The target is a crenarchaeal protein from Thermoprotei.

Target sequence: MGGKHGKYAYVLRNDGWYVKVRVLKSREENDPARYIVVGPKRKDVPPTYPVLREDDVPEEVKKQLYTV

Starting nanobody, numbered sequentially along the chain: EVQLVESGGGLVQAGGSLRLFCAASGFTLSRYHVAWLRQAPGKRREWVAYIDFLGRTLYADSVRDRFTISRDNAKNTVSLQMNSLKPEDTAIYFCAADKLIWFDGLNDSGEYDHWGQGTQVTVSS

Co-folded model of the target and the binder:
């Protein structure tokens, strides 16, 4: 049984900054604990990393994106 | 109600061109990353082209410089322009959409939120 680990993605904030998050795929999309904000923020990311819209993460996570 | 539907497949001579379309109904495709995958008889399904919601693209080496993926958010579609077609491009082509697609998972056919039913492309020699 292979263990499932989180994978990294970036959330694009509406102000144009990308914030690195670790996504725990075993959790449901609406579960705030699915997303662990890692930071720091960046201006760009390579296309090999998935990018999420800030409006597609739970409100609790969205608030955390703006603390970095 | 939520669907992806592929179209534009058919029979074409080698060296020819086809344009595939992937249309979404019941959801806004512009919020999604989209991949085209293909499966030839007796072969594993493989990714072909990928476009994220920002419009950034990646291509499999076997189709680079021959295929172009693009999105039209106003029409809620993604398309795949296929030029210089070869017999080895013969396959069923699927579009797939997800909000999270990791590059190392592009060939992992079991993990997309939405799939089309596929459209056949046949390239005769």
């Amino acid at each position: 049984m292979g263990g499932k680990h989180g994978k990294y993605a970036y959330v694009l904030r509406n102000d144009g900054w990308y914030v690195k998050v670790r996504v725990l795929k075993s959790r449901e999309e609406n579960d705030p604990a699915r997303y662990i904000v890692v930071g720091p923020k960046r201006k760009d990311v390579p296309p090999t990393y998935p990018v999420l819209r800030e409006d597609d993460v739970p409100e609790e996570v969205k608030k955390q994106l703006y603390t970095v | 109600e939520v669907q992806l539907v592929e179209s534009g497949g058919g029979l074409v001579q080698a060296g020819g061109s086809l344009r595939l379309f992937c249309a979404a109904s019941g959801f806004t495709l512009s919020r999604y990353h989209v991949a085209w995958l293909r499966q030839a008889p007796g072969k594993r399904r493989e990714w072909v082209a990928y476009i994220d919601f920002l419009g950034r693209t990646l291509y499999a080496d076997s189709v680079r410089d021959r295929f172009t993926i693009s999105r039209d958010n106003a029409k809620n579609t993604v398309s795949l322009q296929m030029n210089s077609l070869k017999p080895e491009d013969t396959a069923i082509y699927f579009c797939a959409a997800d909000k999270l697609i990791w590059f190392d998972g592009l060939n992992d056919s079991g993990e997309y939120d939405h799939w089309g039913q596929g459209t056949q492309v046949t390239v005769s020699s």

All structures and binding outcomes here come from a prediction model, not from measurement.

The first trial changes binder phenylalanine 103 to proline and aspartate 113 to alanine, both in CDR3. Phe103 rests on target Thr48, while Asp113 has no lasting contact. Relative to the starting design, the edits strengthen the predicted association. Pro103 still meets Thr48, and binder Arg56 gains a hydrogen bond to the backbone of target Tyr49. Proline may stiffen the loop usefully, though either edit could be responsible. This variant becomes the baseline, the design on which further edits are made.

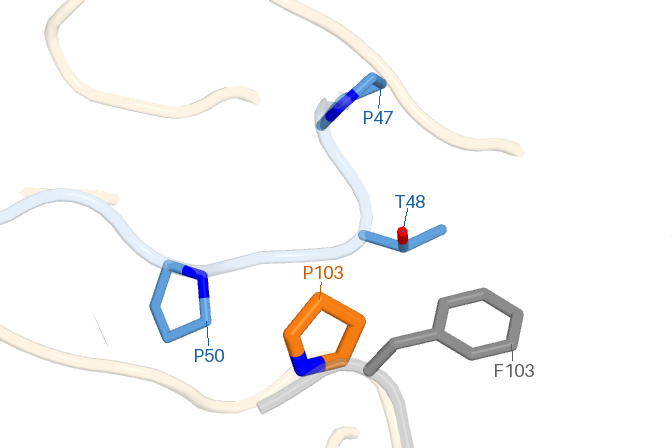
Phenylalanine 103 to proline, with the old side chain gray, the new one orange, and target Pro47, Thr48 and Pro50 blue. Throughout, dashed lines are the polar contacts of just the one model drawn; the text goes by what most predictions agree on, which may be fewer bonds.

Trial 2 changes arginine 31 to glutamate in CDR1, with leucine 100 to tryptophan and isoleucine 101 to methionine in CDR3. Arg31 pairs with target Asp56 but lies against the like-charged Arg53. Leu100 covers target Val23, Pro50 and Leu52, and Ile101 grazes Pro50. In comparison to the baseline, this binder shows a large loss of predicted affinity. Glu31 forms a salt bridge with Arg53, but Trp100 shifts to target Glu29 and Leu52, and binder Trp102 loses its hydrogen bond to target Tyr8. Extra bulk at 100 may displace the loop.

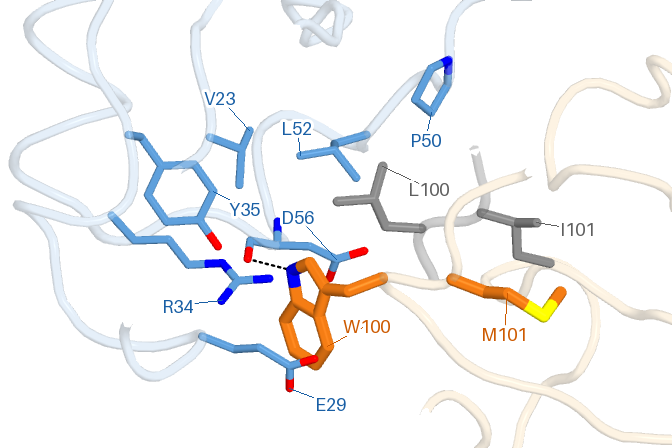
Leucine 100 to tryptophan and isoleucine 101 to methionine, near target Val23, Glu29, Pro50 and Leu52.

Trial 3 changes leucine 54 to phenylalanine in CDR2 and tryptophan 102 to tyrosine in CDR3. Leu54 touches target Leu12 and Tyr18. Trp102 sits among target Lys7, Val23, Lys25 and Pro50 and hydrogen-bonds to the Tyr8 backbone. Per the model, binding moves sharply downward from the baseline. Phe54 meets target Tyr18 and Val51, while Tyr102 bonds to the Lys7 backbone instead and loses Val23. The smaller ring probably fills this pocket less well.

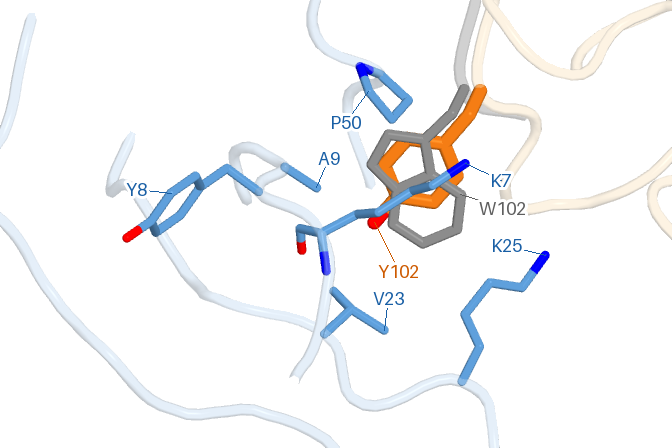
Tryptophan 102 to tyrosine, among target Lys7, Tyr8, Val23, Lys25 and Pro50.

Trial 4 combines arginine 31 to glutamate, arginine 56 to phenylalanine and tryptophan 102 to glutamate. Arg31 contacts target Arg53 and Asp56, and Trp102 fills its pocket. Arg56, in CDR2, lies on target Pro47 and bonds to the backbone of Val45 and Tyr49. The complex is predicted to bind far less tightly than the baseline. No reliable pose emerges, but phenylalanine cannot supply arginine's hydrogen bonds, and burying glutamate is probably costly.

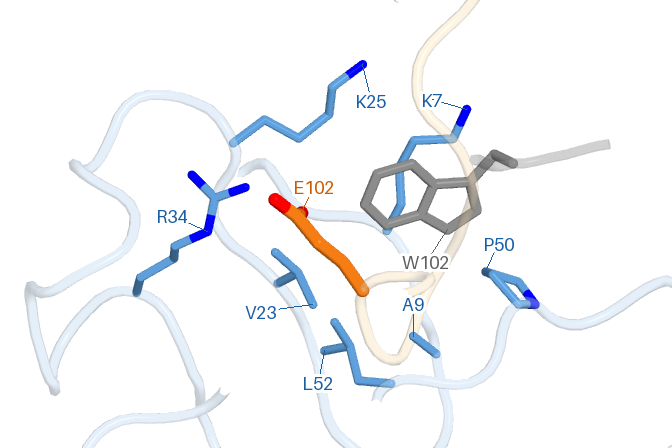
Tryptophan 102 to glutamate, laid onto the baseline pose beside target Lys7, Val23, Lys25 and Pro50.

Trial 5 changes leucine 54 to proline and proline 103 to leucine. Leu54 contacts target Leu12 and Tyr18, and Pro103 contacts target Thr48. With these edits, the binder is expected to bind about as well as the baseline, which stays in place. Pro54 touches target Leu12 and Val51, and Leu103 keeps Thr48. Both remain nonpolar, which may explain the tolerance. Binder Trp102 loses its bond to target Tyr8, so that bond alone seems not to be decisive.

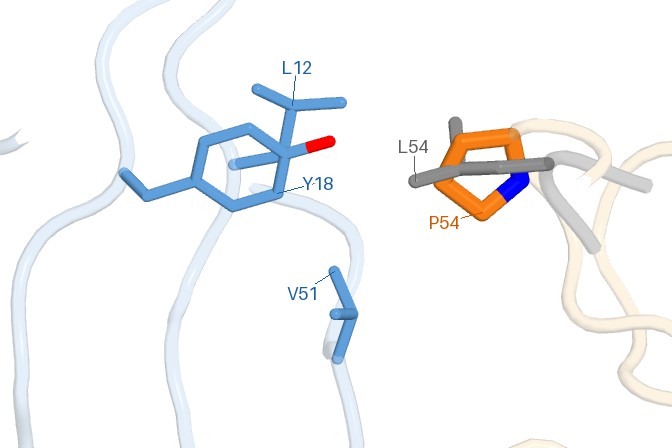
Leucine 54 to proline, beside target Leu12, Tyr18 and Val51.

Trial 6 changes phenylalanine 53 to tyrosine, lysine 99 to tyrosine and tryptophan 102 to aspartate. Phe53, in CDR2, lies along target Val51, Leu52 and Arg53. In CDR3, Lys99 forms a salt bridge with target Asp56, and Trp102 occupies its pocket. Relative to the baseline, the edits greatly weaken the predicted association. The model cannot place the binder with confidence, plausibly because a charge pair and a large buried ring disappear together.

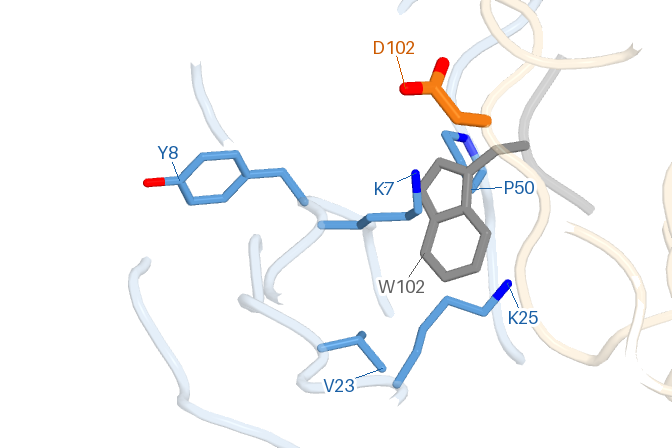
Tryptophan 102 to aspartate, with target Lys7, Tyr8, Val23, Lys25 and Pro50.

Trial 7 joins arginine 56 to phenylalanine, leucine 58 to valine and tryptophan 102 to aspartate. Arg56 and Leu58 both rest on target Pro47, while Trp102 lies against target Lys7 and Lys25. Compared with the baseline, this binder shows a steep loss of computed affinity. Its pose is uncertain. The lysines might seem to invite an acid, but their long hydrocarbon stems probably favor an aromatic face.

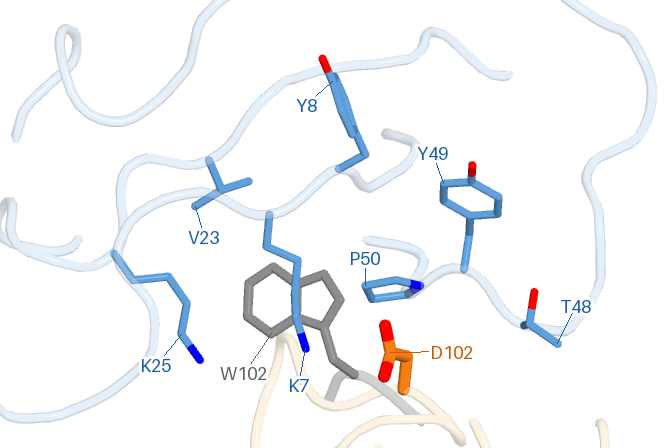
Tryptophan 102 to aspartate, near target Lys7, Val23, Lys25, Tyr49 and Pro50.

Trial 8 changes arginine 56 to histidine and tryptophan 102 to glutamate. Arg56 reaches the target backbone at Val45 and Tyr49, and Trp102 reaches it at Tyr8. Per the model, binding falls far below the baseline. There is no dependable pose to inspect. Histidine may be too short to replace arginine, and glutamate offers little of tryptophan's nonpolar surface.

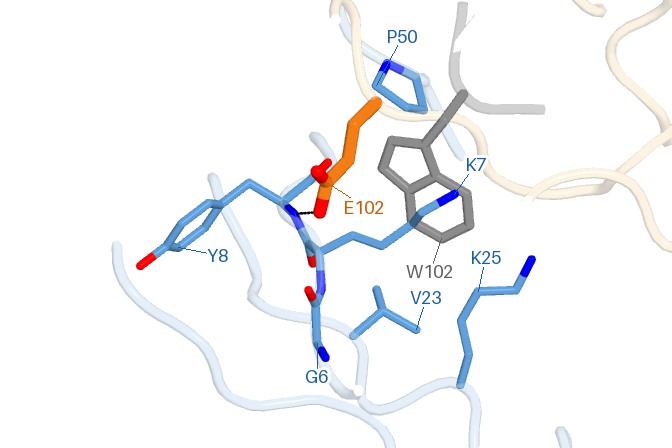
Tryptophan 102 to glutamate, near target Lys7, Tyr8, Val23 and Lys25.

Trial 9 changes leucine 58 to aspartate in CDR2 and aspartate 104 to leucine in CDR3. Leu58 touches target Pro47, and Asp104 pairs with target Lys7. The modelled complex binds much less tightly than the baseline. Neither new residue holds a contact, and binder Arg56 slips from target Val45 and Pro47. Each edit appears to spoil a chemical match, one between nonpolar surfaces and the other between opposite charges.

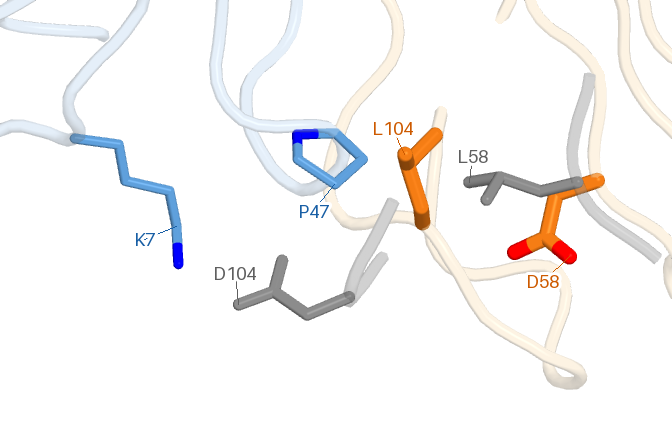
Aspartate 104 to leucine and leucine 58 to aspartate, with target Lys7 and Pro47.

Trial 10 changes asparagine 107 to aspartate, serine 109 to glutamate and glutamate 111 to glutamine, all in CDR3. Only Glu111 has a steady partner, forming a salt bridge with target Lys25. If these edits are made, the binder is predicted to bind far better than the baseline. None of the new residues steadily touches the target, and binder Arg56 loses its bond to target Tyr49. However, binder His33 now leans on target Val51, and binder Pro103 on Tyr49. The contacts do not readily explain the gain, which may reflect loop shape or added negative charge. All three edits enter the baseline.

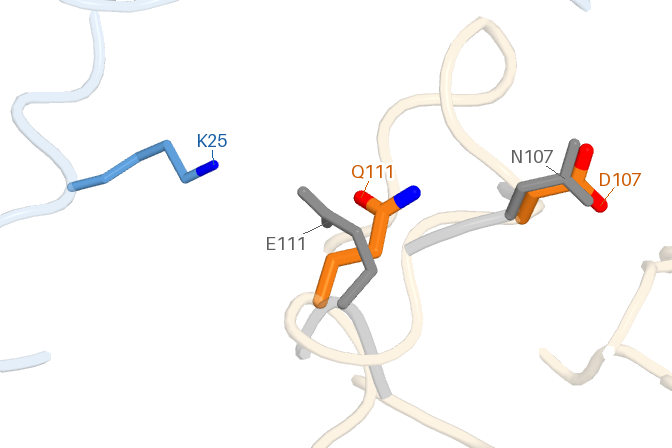
Glutamate 111 to glutamine and asparagine 107 to aspartate, with target Lys25.

Trial 11 changes leucine 54 to isoleucine, lysine 99 to phenylalanine and tryptophan 102 to isoleucine. In this baseline Leu54 touches target Leu12, Lys99 bridges target Glu29 and Asp56, and Trp102 keeps its pocket. Relative to the baseline, the edits severely weaken the computed association. No trustworthy pose results. Being nonpolar may not suffice at 102, although the lost charge at 99 could matter too.

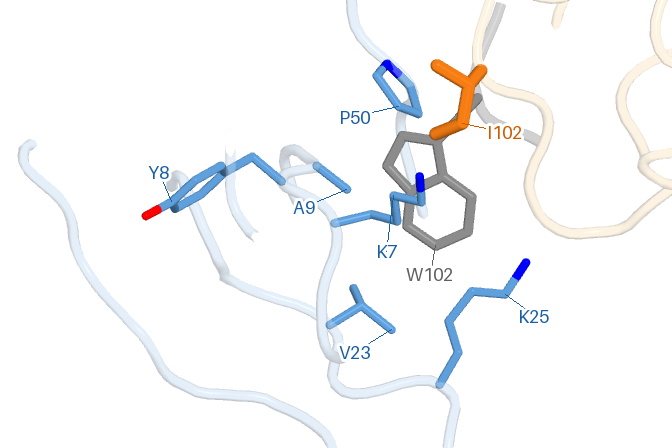
Tryptophan 102 to isoleucine, among target Lys7, Val23, Lys25 and Pro50.

Trial 12 changes phenylalanine 53 to glutamine, lysine 99 to tyrosine and leucine 100 to lysine. Phe53 covers target Leu12 and Val51 through Arg53, Lys99 pairs with target Glu29 and Asp56, and Leu100 covers target Val23, Pro50 and Leu52. In comparison to the baseline, the variant shows a large loss of predicted affinity. Gln53 bonds to the Val51 backbone, while binder His33 lets go of it, and Tyr99 and Lys100 both engage Glu29. These polar links apparently cannot repay the lost hydrophobic packing.

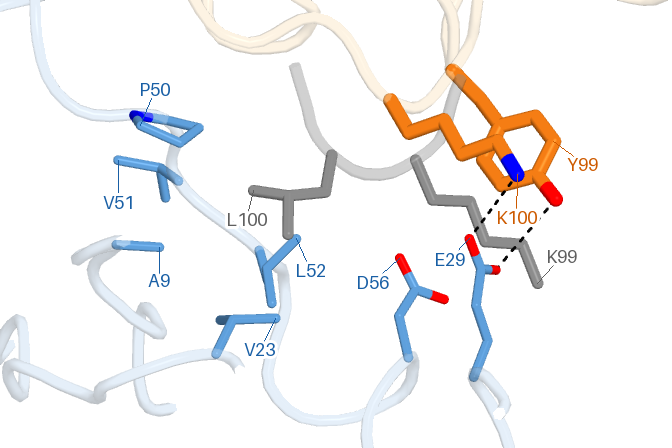
Leucine 100 to lysine and lysine 99 to tyrosine, near target Val23, Glu29, Leu52 and Asp56.

Trial 13 changes histidine 33 to aspartate, leucine 54 to isoleucine and aspartate 98 to asparagine. His33, in CDR1, presses on target Val51 and bonds to its backbone. Leu54 touches target Leu12, and Asp98 has no steady target partner. Per the model, binding moves downward from the baseline. Ile54 shifts to target Tyr18, Asp33 and Asn98 hold no contact, and binder Arg56 and Leu58 leave target Pro47. One likely factor is that aspartate, unlike histidine, cannot normally donate a side-chain hydrogen bond.

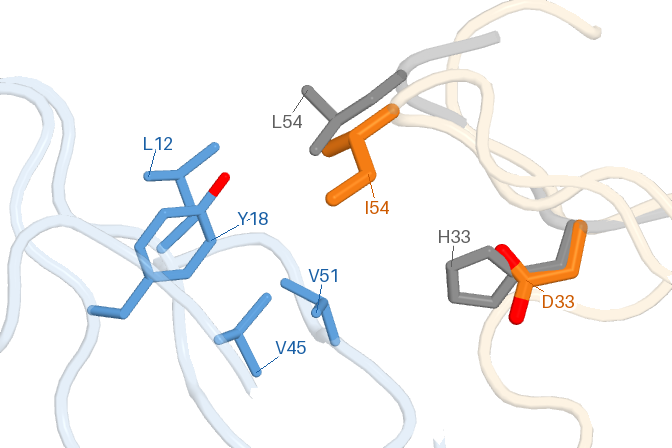
Leucine 54 to isoleucine and histidine 33 to aspartate, with target Leu12, Tyr18 and Val51.

Trial 14 changes phenylalanine 53 to aspartate, leucine 100 to phenylalanine and tryptophan 102 to glutamate. Together, the old residues cover target Val23 and the stretch from Pro50 to Arg53. The complex is expected to bind far less tightly than the baseline. The model settles on no clear pose, probably because acids replace rings on largely nonpolar surfaces.

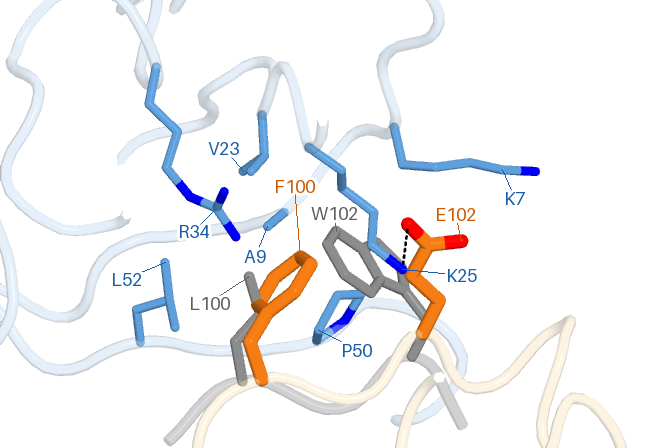
Tryptophan 102 to glutamate and leucine 100 to phenylalanine, near target Lys7, Val23, Pro50 and Leu52.

Trial 15 changes isoleucine 101 to leucine, tryptophan 102 to proline and aspartate 104 to lysine. Ile101 brushes target Pro50, while Trp102 and Asp104 both engage target Lys7. With these edits, the binder is predicted to bind much worse than the baseline. Its placement is unreliable. Proline would leave the pocket mostly empty, and Lys104 would likely repel Lys7.

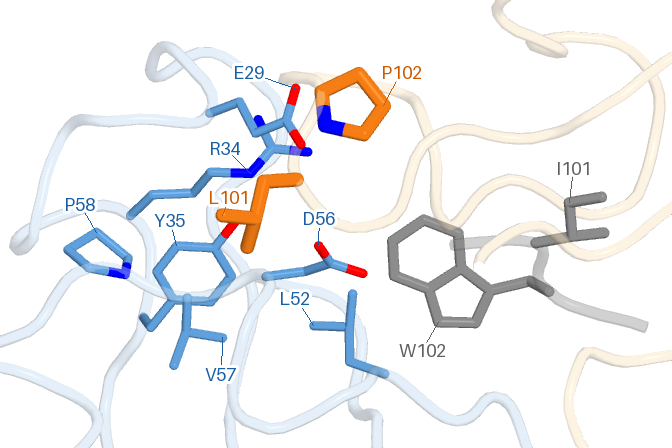
Tryptophan 102 to proline and isoleucine 101 to leucine, laid onto the baseline pose with target Glu29, Arg34, Leu52 and Asp56.

Trial 16 changes proline 103 to leucine and alanine 113 to aspartate. Pro103 now spans target Thr48, Tyr49 and Pro50, and Ala113 has no lasting contact. Relative to the baseline, the edits greatly weaken the modelled association. Leu103 keeps only Thr48, and binder His33 no longer presses on target Val51. Since Leu103 is tolerated in trial 5, either proline matters more in the present loop or Asp113 does indirect harm.

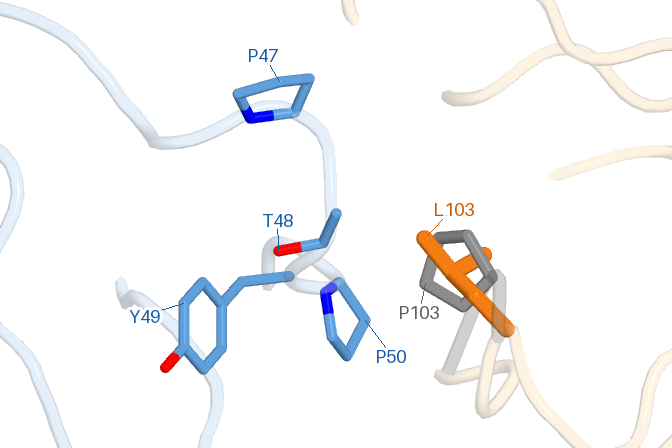
Proline 103 to leucine, beside target Pro47, Thr48, Tyr49 and Pro50.

Trial 17 changes arginine 31 to tryptophan and tryptophan 102 to arginine. Arg31 lies against target Arg53, and Trp102 sits in its lysine-flanked pocket. Compared with the baseline, this binder shows a large loss of predicted affinity. Trp31 stays on Arg53, but Arg102 retains only target Lys7 and Pro50. Poorer packing and a positive charge beside Lys7 are the likely costs.

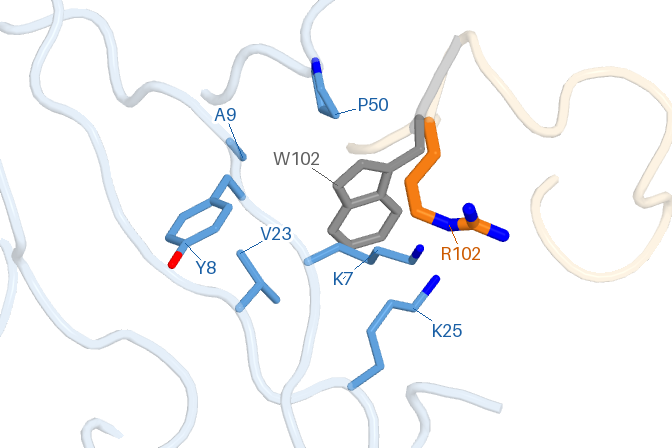
Tryptophan 102 to arginine, among target Lys7, Tyr8, Val23, Lys25 and Pro50.

Trial 18 changes tyrosine 50 to isoleucine, phenylalanine 53 to methionine and arginine 56 to serine, all in CDR2. Tyr50 skims target Pro47, Phe53 covers target Leu12 and Val51 through Arg53, and Arg56 holds target Val45 and Pro47. The complex is computed to bind far less tightly than the baseline. No convincing pose is found, but the loss of a flat ring and of arginine's reach may loosen this loop's hold.

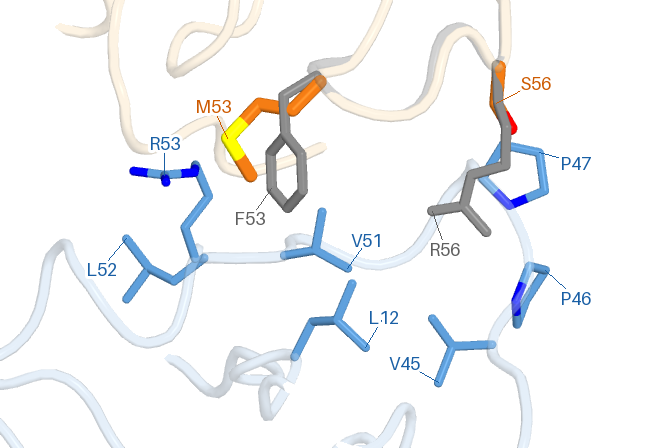
Phenylalanine 53 to methionine and arginine 56 to serine, laid onto the baseline pose near target Leu12, Val45, Pro47 and Val51.

The best design overall comes from trial 10 and is predicted to bind far better than the start, with a confidently modelled interface. It carries Pro103 and Ala113 from the first trial, plus Asp107, Glu109 and Gln111.

Final sequence: EVQLVESGGGLVQAGGSLRLFCAASGFTLSRYHVAWLRQAPGKRREWVAYIDFLGRTLYADSVRDRFTISRDNAKNTVSLQMNSLKPEDTAIYFCAADKLIWPDGLDDEGQYAHWGQGTQVTVSS

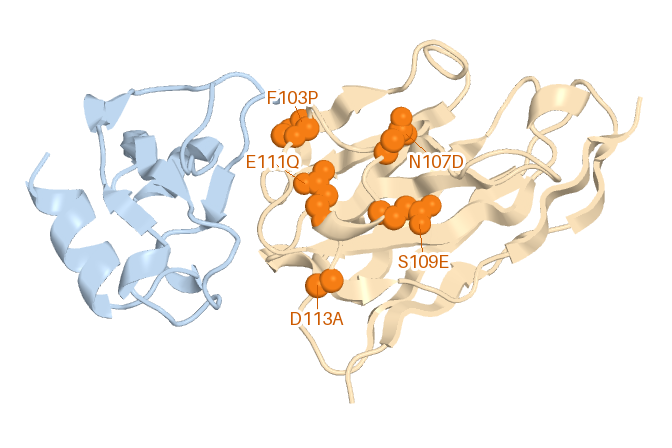
The final complex, with the target pale blue, the binder pale orange and side chains that differ from the start as orange spheres.

The predictions favor a binder that covers the target from Val45 to Arg53 and fills the neighboring pocket of Lys7, Val23, Lys25 and Pro50 with tryptophan at position 102. Every variant lacking that tryptophan fares far worse, though each carries other edits too. The favored binder also keeps an aromatic ring at 53, medium-sized nonpolar side chains at 58 and 100, and proline at 103. Its His33 and Arg56 hydrogen-bond to the target backbone, a positive Lys99 faces target Glu29 and Asp56, and a negative Asp104 faces target Lys7. Position 54 appears more tolerant, at least of proline.

The predictions disfavor combinations that put charges on the nonpolar patches, shrink the residue at 102, enlarge the one at 100 or remove the charges at 99 and 104. The predicted gains come from leaving the main contacts intact and editing the surrounding CDR3, mostly at positions with little direct contact with the target.